The target is a single-stranded DNA-binding protein from a Candidatus Aminicenantes bacterium.

Target sequence: MSHVRSMNRVILVGRVGRDPEITHIPSIEKDVAKFSLATSEGYMDKSNQWQESTEWHNIVAWSGLAQKVERSISKGDMVLVEGKIKTRKWQDKDNQERRTTEIYADNLVVLDRINRGGGTGDGGGGSRGRREGAPAKPQEPPVRDINEFPYDDSQGDPF

Starting nanobody, numbered sequentially like the target: QVQLVETGGGLVQAGGSLRLSCAASGSTSSIEAMGWFRQAPGKEREFVATIIIVLDIIYYADSVKGRFTISRDNGKNMVYLQMHSLKPEDTAIYYCAAVNRIEDWDVPKIKYWGQGTQVTVSS

This is the structural model for those sequences.
């Protein structure tokens, strides 16, 4: 440990893009959950107009945390994610090298529930209703990863 | 893409030990899990042990816990299965397996298999 001088830690607070995908792995009796998370920043552009920039993140949760995702997370929810970032290479159907960057979560906290799925009636427990009037939810990017971008610090890579 | 080659099988007496090796070559940087399945005569291929490389987690089938140890050598793309206290019911063809995504770690979804190595445990 004293000879290693690096850290890999990601902390995100954002909105869930669509309902999580849960996969059960029968051979080891474990679950994996995957969802997209949108984080947004406001800034003033050159024309002195307020703009919003959105980044999309691929979140992976494993085992017990995947079960928490399945129980507790739905499209539109505000969640805090803490974990590690990892990038893997793969080849698509056209034999082009692709890269996927994923956040492997080790902690998830639901901060705000906009959409109460799970069969609870709107009037019953009443604690959270569906929120209308929010801005159009961020557009989830296509499920494609582009490995051809050089690693460039100049921003402009949405993924 | 990925080629897997097992070695180390053989005949051993009950109570004995054996070490299997699996060498991976090709596009190995994208592998998220590797491990072992086995198939006894007349039975379906069954899970033995896995390293979930991307998470650095190891799982064993209940039938081999405490007797088998899976390990990995990152520098050589080698996965090992150290087997102790072998029983006649451990007799099977042992297959190395690998997947690009951890959710595909199930026999129907696994695309990369070795040719298998025979382990025979005599009483």
């Amino acid at each position: 440990m004293s000879h290693v001088r690096s850290m890999n830690r990601v902390i995100l607070v954002g909105r869930v893009g669509r309902d999580p995908e849960i996969t059960h792995i029968p051979s080891i009796e474990k679950d994996v959950a995957k969802f997209s998370l949108a984080t947004s920043e406001g800034y003033m552009d050159k024309s002195n107009q307020w703009q919003e920039s959105t980044e999309w993140h691929n979140i992976v949760a494993w085992s017990g945390l995947a079960q928490k995702v399945e129980r507790s997370i739905s499209k539109g929810d505000m969640v805090l994610v803490e974990g590690k970032i990892k990038t893997r290479k793969w080849q698509d159907k056209d034999n082009q090298e692709r890269r996927t960057t994923e956040i492997y979560a080790d902690n998830l906290v639901v901060l705000d529930r906009i959409n109460r799925g799970g069969g609870t009636g709107d009037g019953g427990g009443g604690s959270r209703g569906r929120r209308e009037g929010a801005p159009a939810k961020p557009q989830e990017p296509p499920v494609r990863d582009i490995n051809e971008f050089p690693y460039d610090d100049s921003q402009g890579d949405p993924f | 893409q990925v080629q897997l080659v097992e070695t180390g099988g053989g005949l051993v007496q009950a109570g004995g030990s054996l070490r299997l090796s699996c060498a991976a070559s090709g596009s190995t940087s994208s592998i998220e899990a590797m491990g072992w399945f086995r198939q006894a005569p007349g039975k379906e291929r069954e899970f033995v042990a896995t390293i979930i490389i991307v998470l650095d987690i190891i799982y064993y089938a209940d039938s081999v816990k405490g007797r088998f140890t899976i390990s990995r050598d990152n520098g050589k793309n080698m996965v090992y299965l150290q087997m102790h206290s072998l029983k006649p019911e451990d007799t099977a063809i042992y297959y190395c397996a690998a997947v690009n995504r951890i959710e595909d770690w199930d026999v129907p979804k696994i695309k990369y298999w070795g040719q298998g190595t025979q382990v025979t445990v005599s009483s």

All structures here are modeled, and the binding outcomes are predicted from those models rather than measured.

Round 1 puts I57→P, Y59→T and D106→Y into the starting nanobody, giving a poorer predicted binder. In CDR2, Y59 lies against target I28, K30 and W62 and hydrogen bonds to W62, whereas the short threonine reaches only I28. P57 gains contact with W62, but in CDR3, Y106 gives up target P26 and just grazes S27.

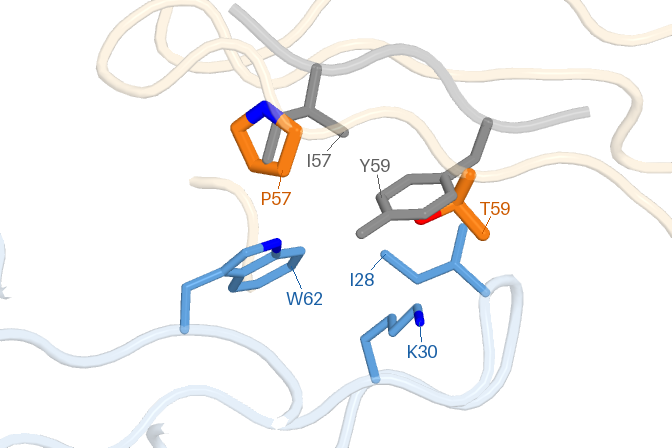
Y59→T and I57→P near target I28, K30 and W62, with old side chains gray, new ones orange and target residues blue. Dashes in these pictures mark polar contacts in a single prediction; a bond that most other predictions lack is treated as absent in the text.

Round 2 tries S30→Q and E103→S, which together are predicted to be severely damaging. The variant cannot be placed reliably on the target. Binder S30 makes little contact to begin with, while E103 rests on target T23 and V32 and forms a salt bridge with K34, so losing that long acidic side chain is the likelier cause.

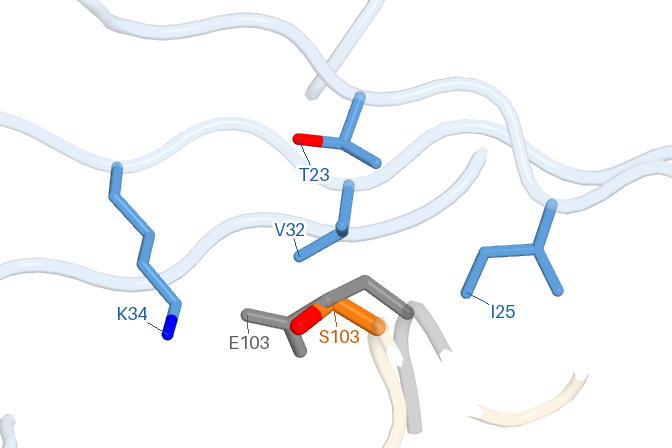
E103→S beside target T23, I25, V32 and K34.

With V54→E and K109→S, round 3 yields a much poorer predicted binder. V54 sits against target K86 and Y104, but the glutamate only brushes K86, suggesting that this spot prefers a nonpolar group despite the nearby lysine. S109 loses a faint contact with target T23. The nanobody also shifts, separating its E32 from target R88 and Y104.

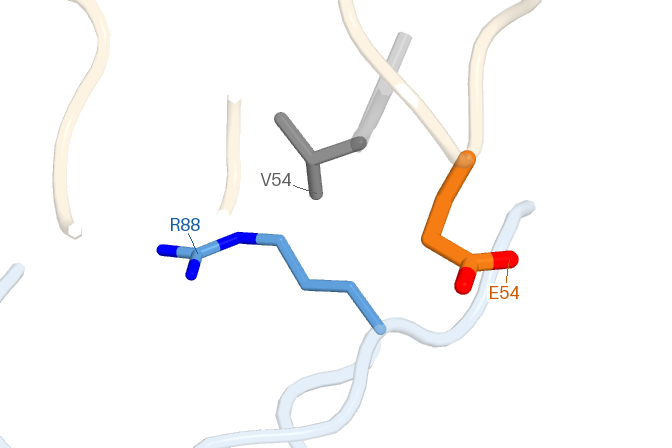
V54→E, with the old binder overlaid on the new pose and target R88 drawn.

Round 4 combines T50→I, I52→F and D106→P, and is predicted to be highly damaging. No dependable pose emerges. Binder T50 and I52 lightly touch target I28, and I52 also W62, so larger residues may crowd that surface. Proline could also distort CDR3 where it meets target P26.

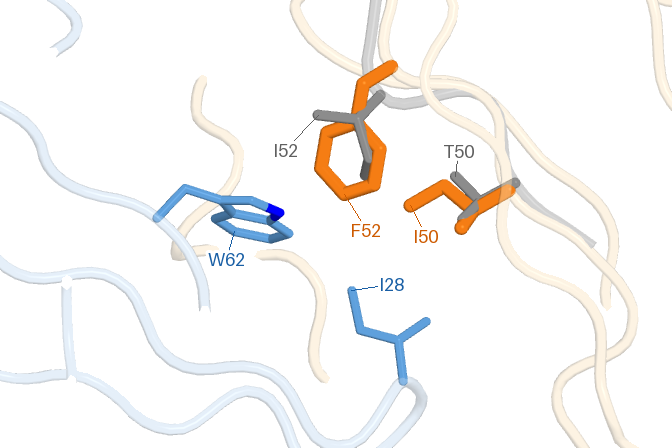
I52→F and T50→I near target I28 and W62, with the variant overlaid on the earlier pose.

In round 5, S30→F, E32→Q and W105→I are predicted to be advantageous, and the variant becomes the current lead. In CDR1, the serine hardly reaches target K89, but F30 spreads its ring over K89, W90 and Q91. Q32 stays against target R88, giving up a salt bridge there and a hydrogen bond to Y104, yet removing a negative charge near target E102.

In CDR3, W105's backbone hydrogen bond to target S27 is traded for I105's nonpolar contact with I25 and I28, and binder D106 now bonds to the backbone of that serine. Better hydrophobic coverage and less repulsion are plausible explanations, though no single mutation can take the credit.

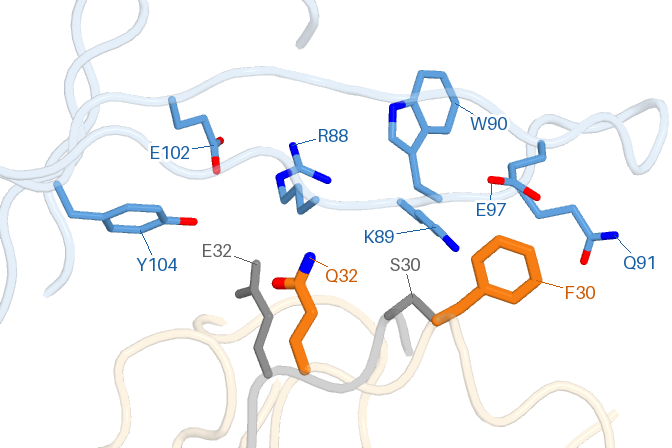
E32→Q and S30→F with target R88, K89, W90, Q91, E102 and Y104.

Round 6 adds S27→L and N100→E, producing a better predicted binder that takes over as the current lead. Neither original residue has a steady target contact, and the new ones are peripheral: L27 skims target Q91 and E100 skims R88. Binder Q32 gains a hydrogen bond to target Y104, although R101 returns to the vicinity of the like-charged target K34. The benefit may come indirectly, through how the loops settle.

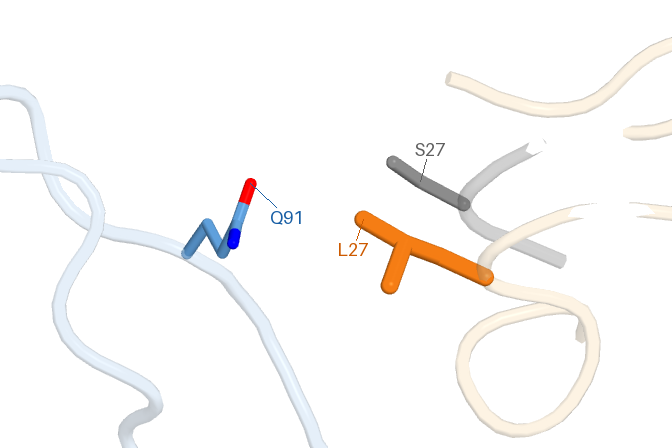
S27→L next to target Q91.

S29→Y and R101→S, in round 7, are predicted to be strongly damaging. Y29 makes fuller contact with target K89 than the serine does. S101 removes the positive charge near target K34 and lightly touches R88. Both changes look harmless or helpful, so the contacts do not explain the result.

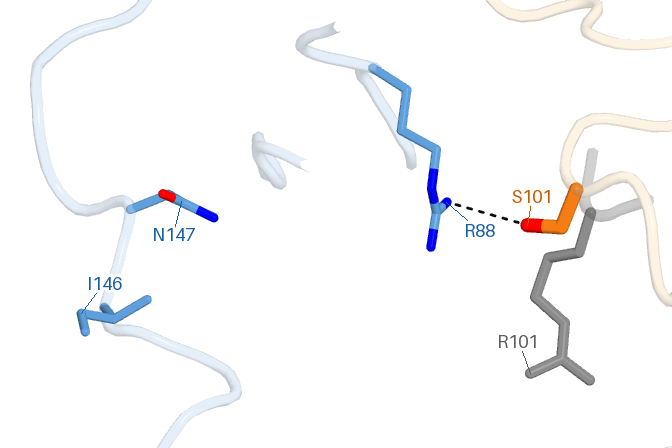
R101→S with target R88, I146 and N147.

Round 8 brings S29→T, E100→I and I102→V, and the variant is a poorer predicted binder. T29 keeps the light touch on target K89, while position 100 moves from the edge of target R88 to that of N147. Binder I102 spans target V32 and W62, but valine, one carbon shorter, holds only W62. An underfilled hydrophobic patch may be part of the cost.

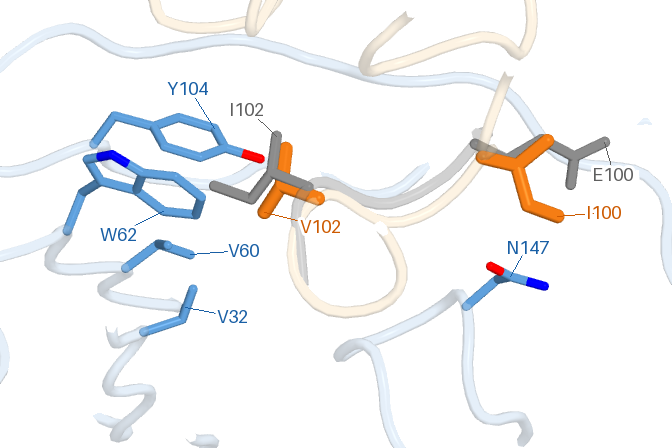
I102→V and E100→I among target V32, V60, W62, Y104 and N147.

The round 9 pair, S29→D and M34→E, is predicted to be tolerated, ranking about level with the current lead, which stays. D29 turns a glancing contact with target K89 into a salt bridge, and binder position 34 has no steady target contact either way. An exposed ion pair may add little because water competes for both charges.

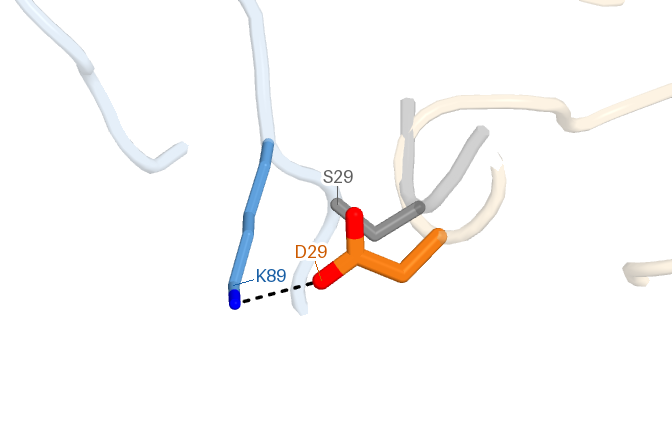
S29→D beside target K89.

Round 10 makes Q32→F, L55→R and I105→L, for a far poorer predicted binder. F32 touches target Y104 but cannot hydrogen bond to it, and it leaves R88. R55 abandons leucine's aromatic partners, target W62 and Y104, for the target's D106. L105 keeps target I28 but swaps I25 for W62, and binder F30 slides off target K89 and W90. Any of these losses could contribute.

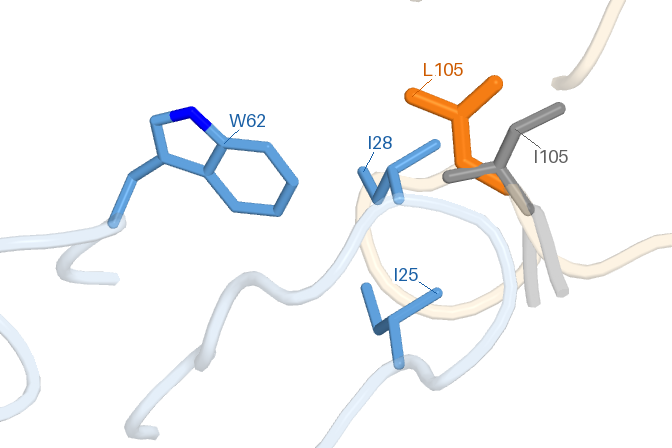
I105→L with target I25, I28 and W62.

In round 11, L27→N and Y59→F are predicted to be damaging. N27 grazes target Q91 much as leucine does. F59 keeps target K30 and W62 and adds I28, but lacks the hydroxyl that bonds to W62. Binder L55 also loses W62, and Q32 loses its bond to target Y104. The tyrosine's hydroxyl may help position the interface.

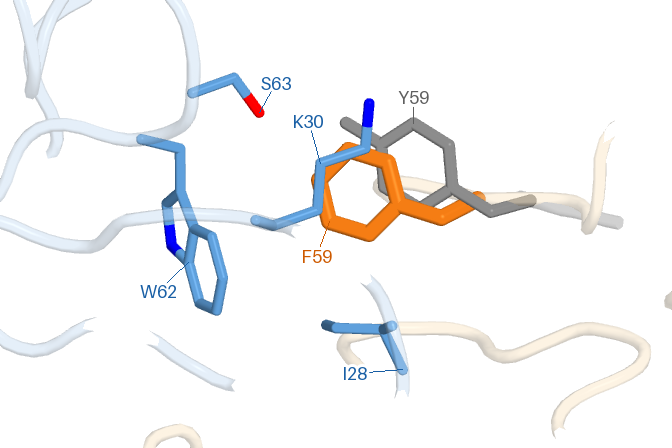
Y59→F near target I28, K30, W62 and S63.

Round 12 pairs I52→R with Y59→T and gives a much poorer predicted binder, with no trustworthy pose. In the current lead, both original residues lie against target W62. Replacing one with a long charged chain and stripping the ring from the other probably dismantles the tryptophan's snug surroundings.

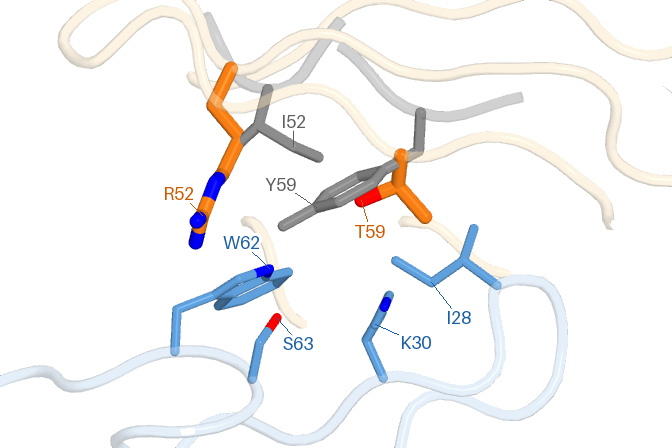
Y59→T and I52→R around target I28, K30, W62 and S63.

F30→K and D106→E follow in round 13 and are predicted to be very damaging. K30 loses the ring's broad contact with target K89, W90 and Q91, only brushing the like-charged K89. Binder D106 lies against target I25 and hydrogen bonds to both the side chain and backbone of S27, whereas E106 rests on P26 without those bonds. Since the charge is unchanged, side-chain length seems to matter here.

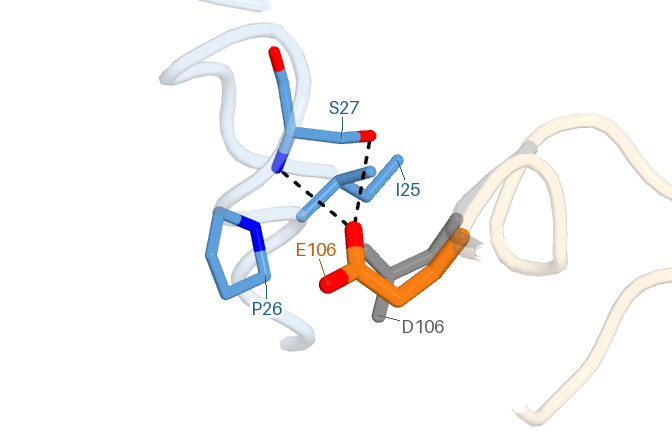
D106→E at target I25, P26 and S27.

Round 14 introduces F30→P, L55→P and D106→T, and the result is a far poorer predicted binder. Its placement is too uncertain to read new contacts. The mutations remove the ring near target W90, the leucine against W62 and Y104, and the carboxylate at S27, and the prolines may also bend their loops.

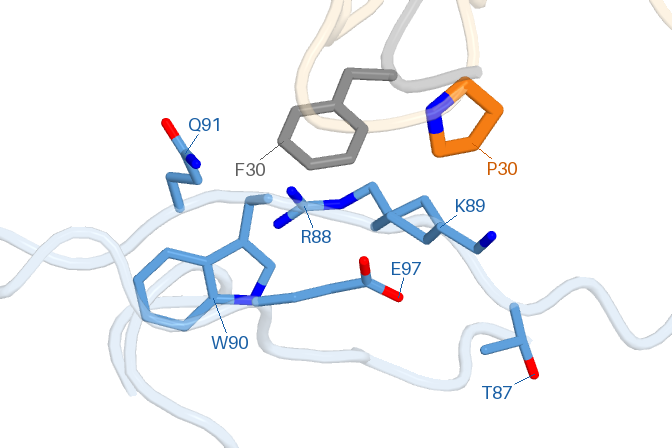
F30→P near target R88, K89, W90 and Q91, with the variant overlaid on the earlier pose.

For round 15, I52→T and D106→I are predicted to be severely damaging, and the model settles on no convincing complex. Threonine offers target W62 less nonpolar surface, while an isoleucine side chain cannot hydrogen bond to target S27. Each site probably gets the opposite of the chemistry it needs.

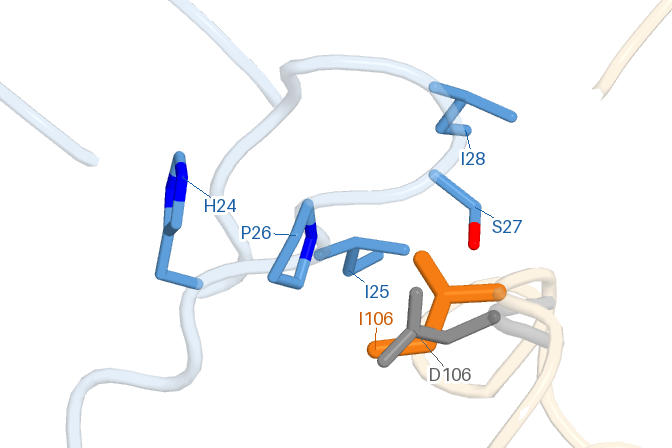
D106→I along target H24 through I28, with the variant overlaid on the earlier pose.

Round 16 tests Y59→I, E103→T and D106→V, a combination predicted to be highly damaging. Again the pose is unreliable. These short, branched residues replace the binder's polar links to target W62, K34 and S27, respectively, which probably leaves too little to orient it.

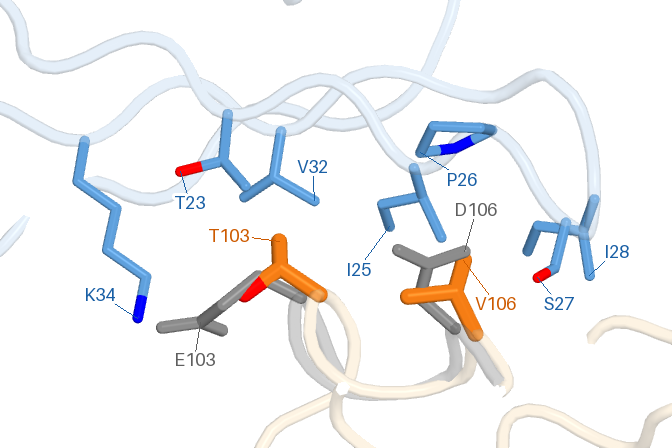
E103→T and D106→V near target T23, I25, S27, V32 and K34, with the variant overlaid on the earlier pose.

With I102→T and V107→Q, round 17 produces a much poorer predicted binder. Like valine earlier, T102 keeps target W62 but loses V32. Q107 preserves the backbone hydrogen bond to target S27, which points to position 102 as the likelier problem. The pose shifts, and binder Q32 and Y59 lose their hydrogen bonds to target Y104 and W62.

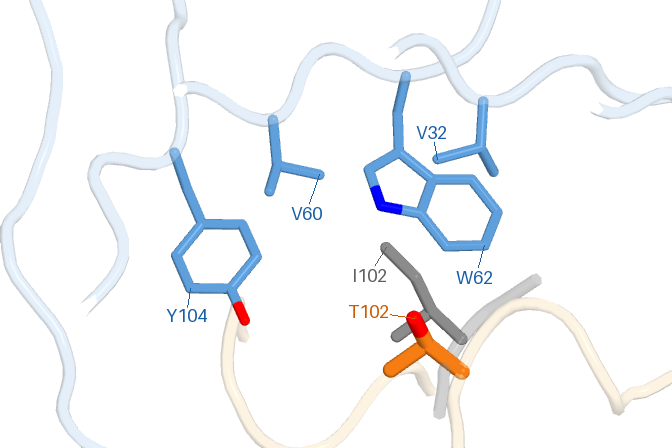
I102→T with target V32, V60, W62 and Y104.

The best design overall is the round 6 lead, carrying S27→L, S30→F, E32→Q, N100→E and W105→I. It is a far better predicted binder than the start, although its modeled interface is only moderately confident.

Final sequence: QVQLVETGGGLVQAGGSLRLSCAASGLTSFIQAMGWFRQAPGKEREFVATIIIVLDIIYYADSVKGRFTISRDNGKNMVYLQMHSLKPEDTAIYYCAAVERIEDIDVPKIKYWGQGTQVTVSS

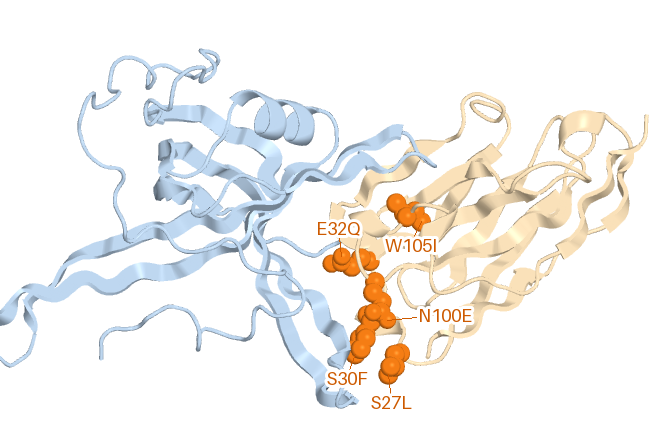
The final complex, with the target pale blue, the binder pale orange and side chains that differ from the start as orange spheres.

The predictions favor a binder that surrounds target W62 and Y104 with aliphatic side chains, namely I52, V54, L55 and I102, the last long enough to reach target V32. Binder Y59 adds both a ring and a hydrogen bond at W62. In CDR1, they favor aromatic F30 over target K89 to Q91, and neutral, polar Q32 by R88 and Y104. Around the target's I25 to I28 stretch, they favor nonpolar F47 and I105 alongside the short carboxylate of D106 and the backbone of V107, both bonding to S27. Binder E103 supplies the acidic partner for target K34.

The models disfavor variants that put charges into the hydrophobic contacts, shorten I102, or replace Y59, E103 or D106. An extra salt bridge to target K89 brings no evident predicted gain. Because every round changes several residues together, these preferences are inferences about individual positions.